# Designing a minibinder against aconitate hydratase from Bacillales

Target sequence: MIKAEQRQLVHQYLLLELAVKSVQHDYRFAEQFKMKIVFVPLMDALLKDLRQDYFNLKRQLSQQHIRVVGWHRVDEYFSDVQIATAGNDVVLRYANQALKTQVEKLVIRYLDK

Starting binder sequence: MDFRDPNVTLEELVREFGSVENLIDFVRRVDPEFVKAVEGIDESDEKTLKALYRNAVEYLRRQ

A model of the two together, with the target as the first chain:
């Protein structure tokens, strides 16, 4: 079982993990854009900022014996994430649309920095 | 109306709860973990709203 403060850190970490993966995936196609000379450096800077915060949170959670084990897609609407703790593992269920929307909002906030 | 009936239509749910927002508030109150886990869903997506309702009802049955 994880504490409320830990749950907030886990939530932020999960969004950063998904943001890094999503932006890194799209970055591989950025060379194909008409405006690649603008978008490639933009995505590089974005990935750098996202990764920095991702690894800082990963370290902070690891110091509290919390590790994200992995995701499992339940169906079209939900995904489960397994969290290892000092005690029993915890499974959190997320709506797939909620993850997508929250990851998009997170990335937008990083672009506005 | 039986909130555990999986054949309930979205129109019936909206009429019973008074609004889509009230339906979503019900889902959030069922499990505090759902507050973060459902934030930002498309409130016009009938299939997603019905899935949230069914998941919340199934969670309550397991309690």
């Amino acid at each position: 079982m994880i504490k409320a403060e830990q749950r907030q850190l886990v939530h932020q970490y999960l969004l950063l993990e998904l943001a890094v993966k999503s932006v890194q995936h799209d970055y591989r196609f950025a060379e194909q854009f008409k405006m690649k000379i603008v978008f490639v450096p933009l995505m590089d800077a974005l990935l750098k900022d996202l990764r920095q915060d991702y690894f800082n949170l990963k370290r902070q959670l690891s110091q509290q014996h919390i590790r994200v084990v992995g995701w499992h897609r339940v169906d079209e609407y939900f995904s489960d994430v397994q969290i290892a703790t000092a005690g029993n593992d915890v499974v959190l269920r997320y709506a797939n649309q909620a993850l997508k929307t929250q990851v998009e909002k997170l990335v937008i906030r990083y672009l506005d920095k | 109306m039986d909130f555990r009936d999986p054949n309930v239509t979205l129109e019936e749910l909206v009429r019973e709860f008074g609004s889509v927002e009230n339906l979503i508030d019900f889902v959030r109150r069922v499990d505090p973990e759902f507050v973060k886990a459902v934030e930002g869903i498309d409130e016009s997506d009938e299939k997603t709203l019905k899935a949230l309702y069914r998941n919340a009802v199934e969670y309550l049955r397991r309690q």

All structures and binding effects described here are computed estimates, and only experiments could confirm them.

## Helix 3 and the adjoining face of helix 4

Problem 1. What does the binder substitution E33Q do?

Solution. E33Q is predicted to boost binding and becomes the running best. In helix 3, E33 forms a salt bridge with target R7. The neutral Q33 instead hydrogen-bonds to R7 and to the backbone of target R93. An amide can both donate and accept hydrogen bonds, which may suit this pair of partners.

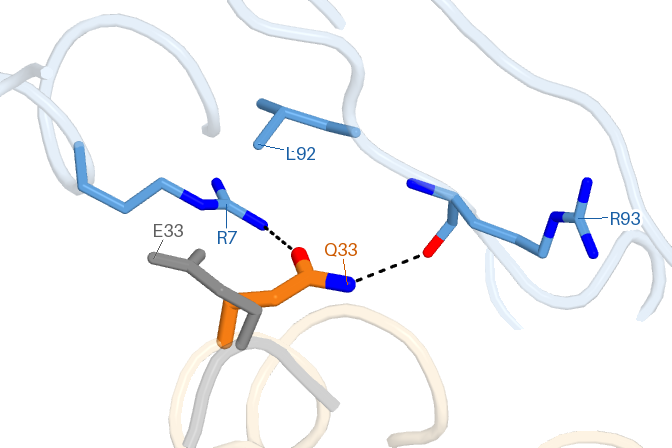
E33Q near target R7, L92 and R93, with the old side chain gray, the new one orange and target residues blue. Throughout, dashed lines are the polar contacts of just the one model drawn; the text counts only contacts that most of the models share.

Problem 2. How does K36F+A37G+V38I compare with the running best?

Solution. The combination is computed to be unfavorable and is dropped. F36 extends the lysine's contact with target H11 to R7 and Q8, while G37 loses alanine's contact with target Y94. Position 38 stays peripheral. Binder G40 and T48 also lose hydrogen bonds to target T101 and Q97, respectively, so the losses may outweigh the added aromatic contact.

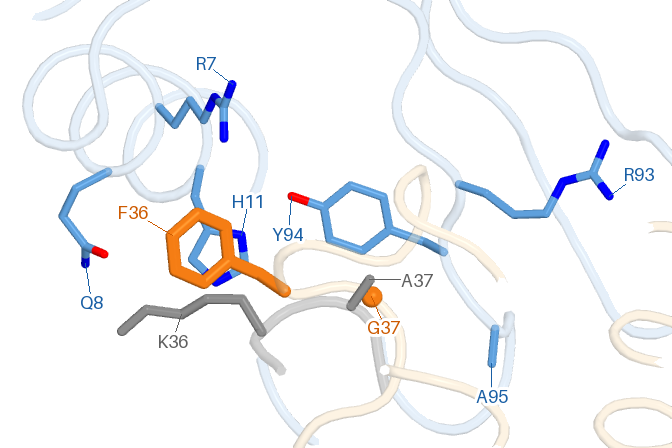
K36F+A37G with target R7, Q8, H11 and Y94.

Problem 3. What follows from Q33R+K47E?

Solution. This pair is predicted to be very harmful, and the binder can no longer be placed reliably. R33 would put a positive charge near target R7, and E47 replaces a lysine lying against target Y77. Either could be responsible.

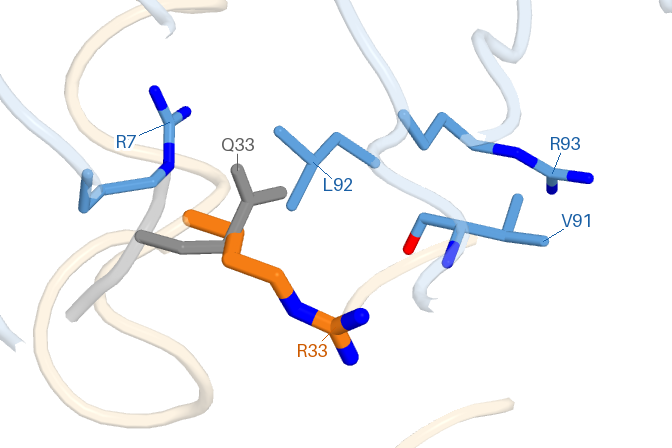
Q33R laid onto the earlier pose, beside target R7, V91, L92 and R93.

Problem 4. What does A37G do alone?

Solution. It is predicted to diminish binding sharply. The backbone hydrogen bond to target A95 survives, but the methyl group touching target Y94 is gone. Although binder F34 now reaches Y94, the binder's loop residues G40, D42 and D45 lose hydrogen bonds to the target. In this background, alanine may steady both the helix and the following loop.

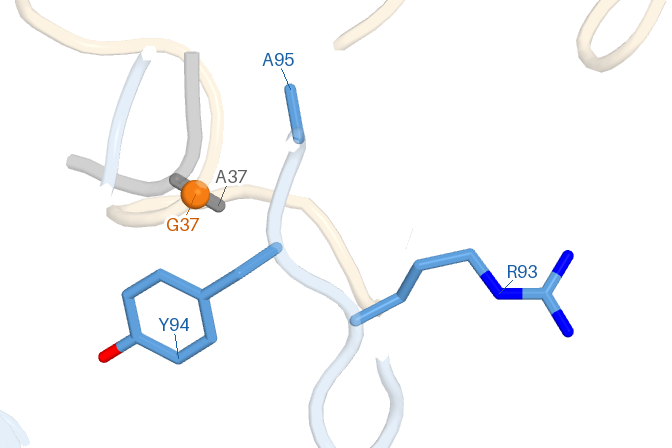
A37G beside target R93, Y94 and A95.

Problem 5. How does A51T, in helix 4, fare?

Solution. A51T is computed to be strongly unfavorable, with no dependable bound arrangement. A51 rests against the ring of target Y77. Threonine is larger, polar and branched near the backbone, so it may fit this spot poorly.

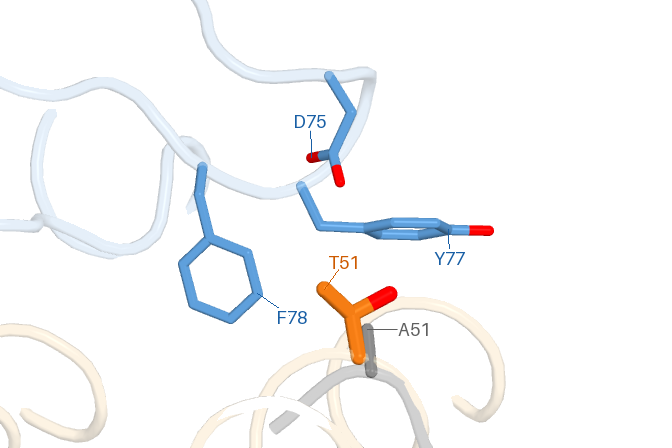
A51T laid onto the earlier pose, near target D75, Y77 and F78.

## The surface around target A95 and Q97

Problem 6. What is the effect of A37F+T48Y?

Solution. The pair is predicted to diminish binding greatly, leaving the binder's position uncertain. In the running best, A37 lies backbone to backbone with target A95, and T48 touches and hydrogen-bonds to target Q97. Aromatic rings may crowd these close approaches, though the trial does not separate the two.

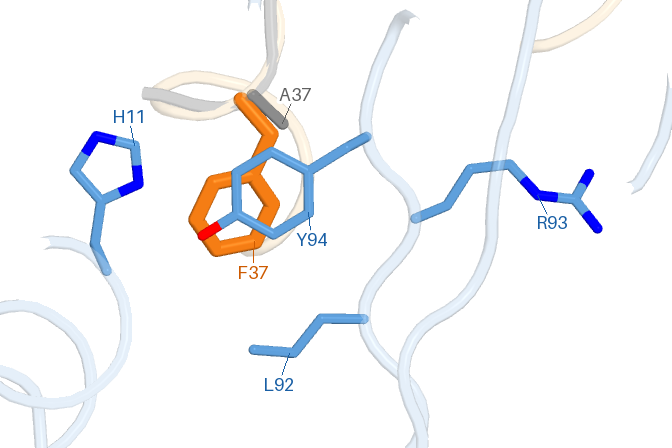
A37F with target H11, L92, R93 and Y94.

Problem 7. What happens with K47M+T48P?

Solution. It is predicted to be very harmful and yields no trustworthy complex. M47 removes the charge beside target Y77, and P48 removes the hydroxyl available to target Q97. Proline also lacks a backbone NH and might distort helix 4, but neither substitution is tested alone.

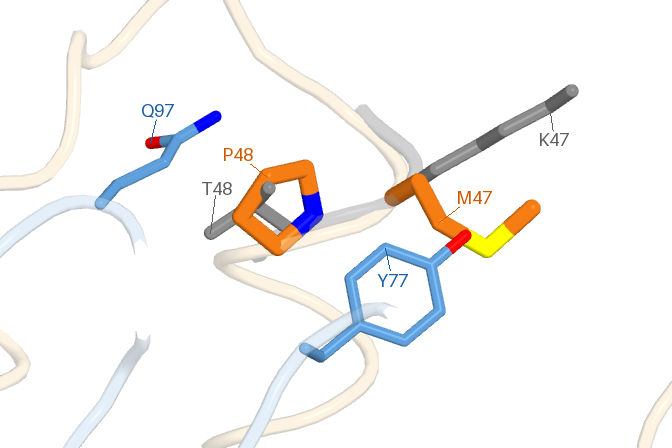
K47M+T48P laid onto the earlier pose, beside target Y77 and Q97.

Problem 8. How does the binder respond to Q33N+I41L?

Solution. The result is computed to be highly unfavorable, and the new contacts cannot be assigned. The shorter N33 may fail to span target R7 and R93, while L41 reshapes a loop side chain that sits against target Q97 and A98. Similar chemistry does not guarantee a similar fit.

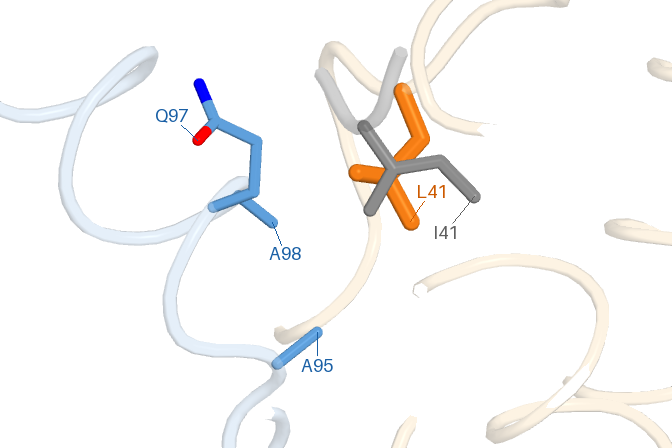
I41L beside target A95, Q97 and A98.

Problem 9. The running best still carries only E33Q. What does adding K36T+V38I do?

Solution. The pair is predicted to be helpful and is carried forward. T36 keeps the backbone hydrogen bond to target Q102, though here it lacks the lysine's contact with target H11. I38, like valine, only grazes target A95 and A98, and binder Q33 gains contact with target L92. The helix may sit a little differently, but the contacts do not clearly explain the gain.

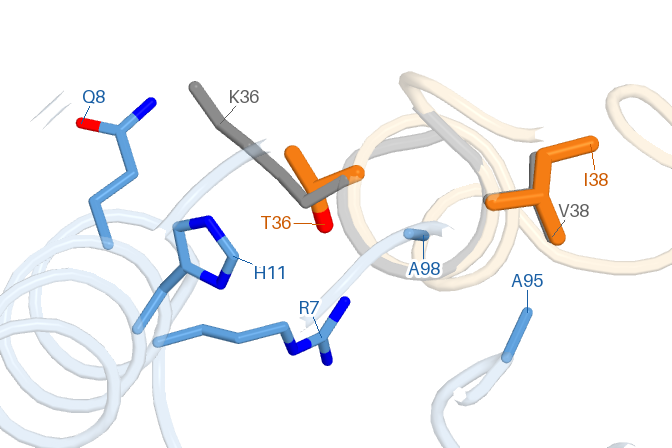
K36T+V38I with target R7, Q8, H11, A95 and A98.

## The aromatic patch at target Y77 and F78

Problem 10. What does T48I+L52I change?

Solution. It is predicted to boost binding and joins the running best. I48 trades threonine's contacts with target Q97 for packing against target Y77, while I52 stays against target F78. Binder D45 also loses its hydrogen bond to Q97. Better nonpolar coverage of the two rings plausibly outweighs these losses, though the credit belongs to the pair.

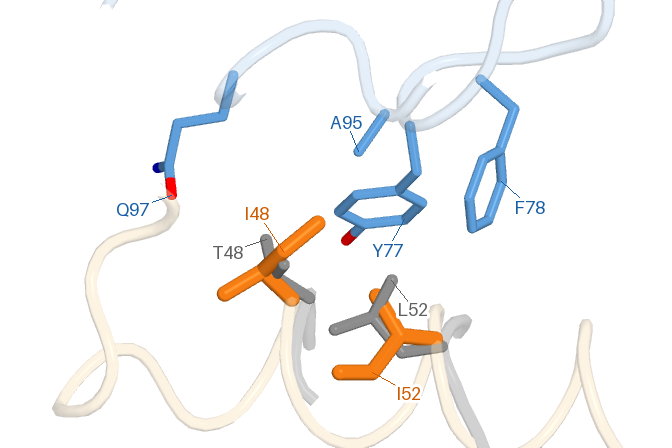
T48I+L52I with target Y77, F78, A95 and Q97.

Problem 11. How does D45E+A51G fare?

Solution. This pair is computed to be strongly unfavorable, and no reliable placement emerges. D45 only brushes target Q97 at this stage, whereas A51 lies against target Y77. Glycine removes that methyl group and tends to loosen helices, a plausible cause, although the longer E45 may contribute.

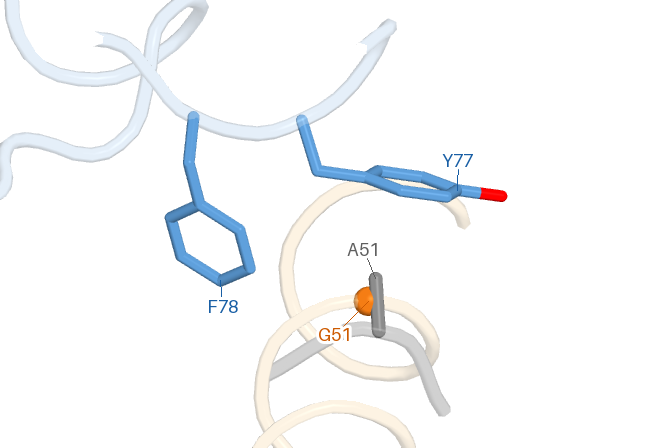
A51G beside target Y77 and F78.

## Helix 3 near target H11, and outlying positions

Problem 12. What does T36F+A37G do to the running best?

Solution. It is predicted to be harmless but brings no clear gain, so it is not kept. T36 touches target H11 in the running best, and F36 reaches target R7 and Q8 as well. G37 again loses target Y94, while binder F34 gains target F78 and R93. The added packing may offset the cost of glycine seen in trial 4.

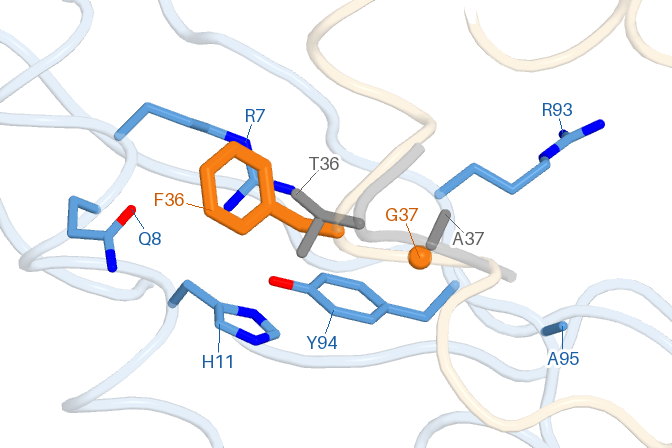
T36F+A37G with target R7, Q8, H11 and Y94.

Problem 13. What follows from V35G+I38V?

Solution. Together they are predicted to diminish binding greatly. Position 35 has no lasting target contact either way, V38 loses isoleucine's faint touch on target A95 and A98, and binder Q33 loses its hydrogen bond to target R93. These modest changes hardly explain so large a drop, and packing within the binder may be involved.

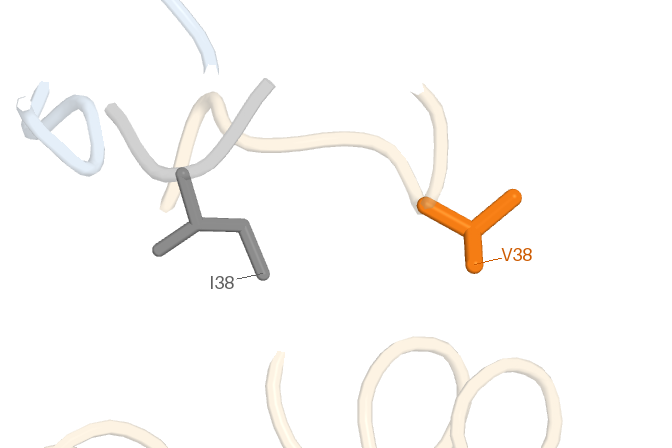
I38V with the old binder laid onto the new pose, and no target residue close enough to draw.

Problem 14. What is the effect of E16R+T36F+A37G?

Solution. The combination is computed to be roughly neutral, and the running best stands. As in trial 12, F36 spreads across target R7, Q8 and H11 while G37 gives up target Y94. Position 16, in helix 1, makes no steady target contact with either charge, so its reversal appears to matter little.

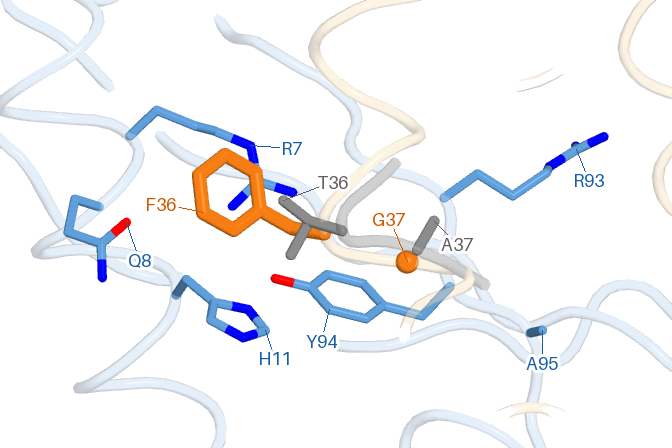
T36F+A37G near target R7, Q8, H11, R93, Y94 and A95.

Problem 15. How does the binder substitution V8I fare?

Solution. V8I is predicted to leave binding about the same and is not retained. Neither side chain at this loop position engages the target steadily, so the extra carbon probably adds nothing to the interface.

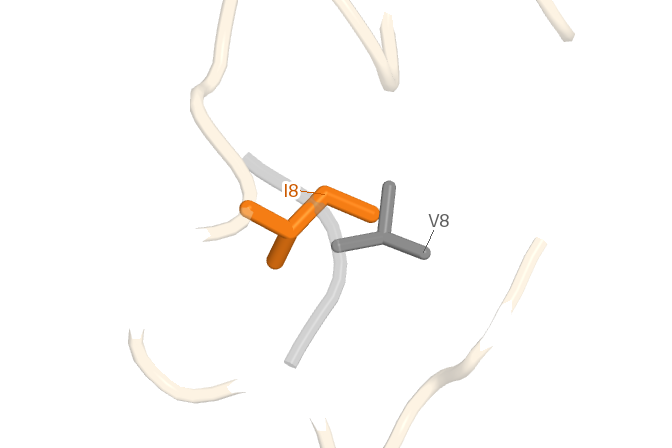
V8I, with no target residue near enough to draw.

Problem 16. What happens with V35G+T36N+D42N?

Solution. The trio is computed to be favorable and becomes the running best. N36 keeps the contact with target H11 and the backbone hydrogen bond to target Q102. N42 keeps its backbone hydrogen bond to target Q97, and binder D45 regains its own bond to that residue. Removing a negative charge near D45 may help the loop settle, though no substitution is isolated. G35 still has no steady target contact, and its presence here suggests that I38V, or its pairing with glycine, caused the drop in trial 13.

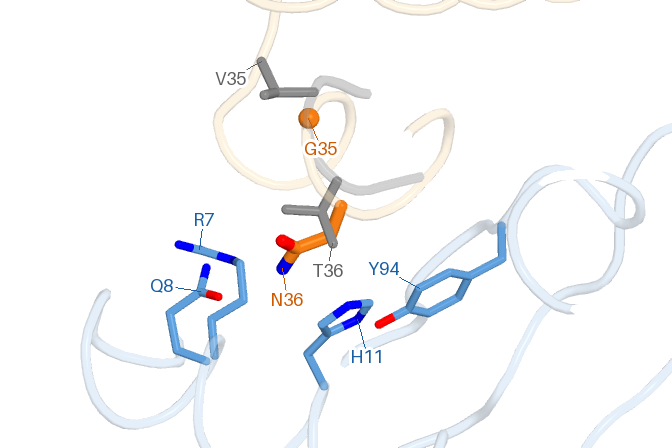
V35G+T36N with target R7, Q8, H11 and Y94.

Problem 17. What does N36S+A37K+N55Y do?

Solution. It is predicted to be very harmful, gives no credible bound arrangement and is dropped. S36 shortens the side chain at target H11, and K37 puts a long, charged group where the two backbones meet. Y55 replaces a helix 4 amide that touches target F78 and hydrogen-bonds to target R93. Any of these could contribute.

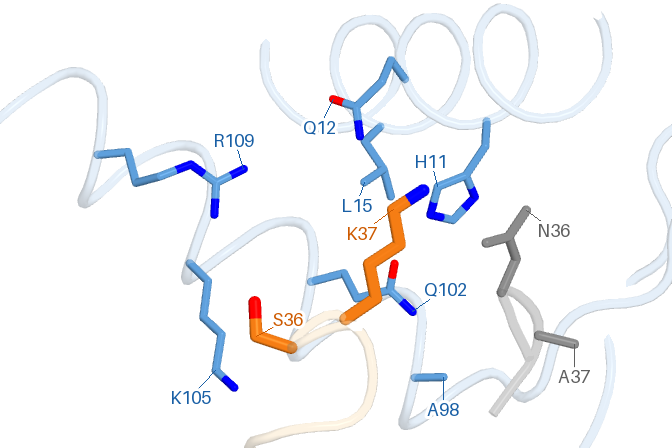
N36S+A37K laid onto the earlier pose, near target H11, Q12, L15, A98 and Q102.

## The whole interface

The overall best design comes from trial 16. It carries E33Q+V35G+K36N+V38I+D42N+T48I+L52I and is predicted to bind far better than the starting binder.

Final binder sequence: MDFRDPNVTLEELVREFGSVENLIDFVRRVDPQFGNAIEGINESDEKILKAIYRNAVEYLRRQ

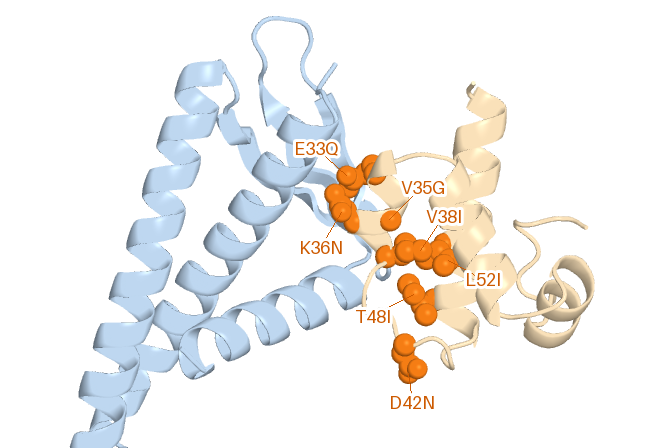
The final complex, with the target pale blue, the binder pale orange and side chains that differ from the start as orange spheres.

In the binder's helix 3, the predictions favor glutamine at 33, which ends up against target L92 and Y94 and hydrogen-bonds to the backbone of target R93. They favor alanine at 37, small enough for its backbone to pair with target A95. Position 36, beside target H11 and Q102, accepts more variety, with asparagine in the best design. Isoleucine appears preferable at 38 despite its slight contact.

In the binder's loop, the favored arrangement has backbone hydrogen bonds from E39, G40 and N42 to target Q102, T101 and Q97, respectively, with I41 against target A98 and D45 bonded to target Q97. In helix 4, it covers target Y77 and F78 with K47, nonpolar I48 and I52, and a small A51, while N55 touches F78 and hydrogen-bonds to target R93.

The predictions argue against threonine at binder position 51 and against glycine at 37 without compensating packing. With less certainty, because these appear only in combinations, they also disfavor arginine or asparagine at 33, bulky residues at 37, tyrosine or proline at 48, glycine at 51, and the replacements tried for I41, K47 and N55.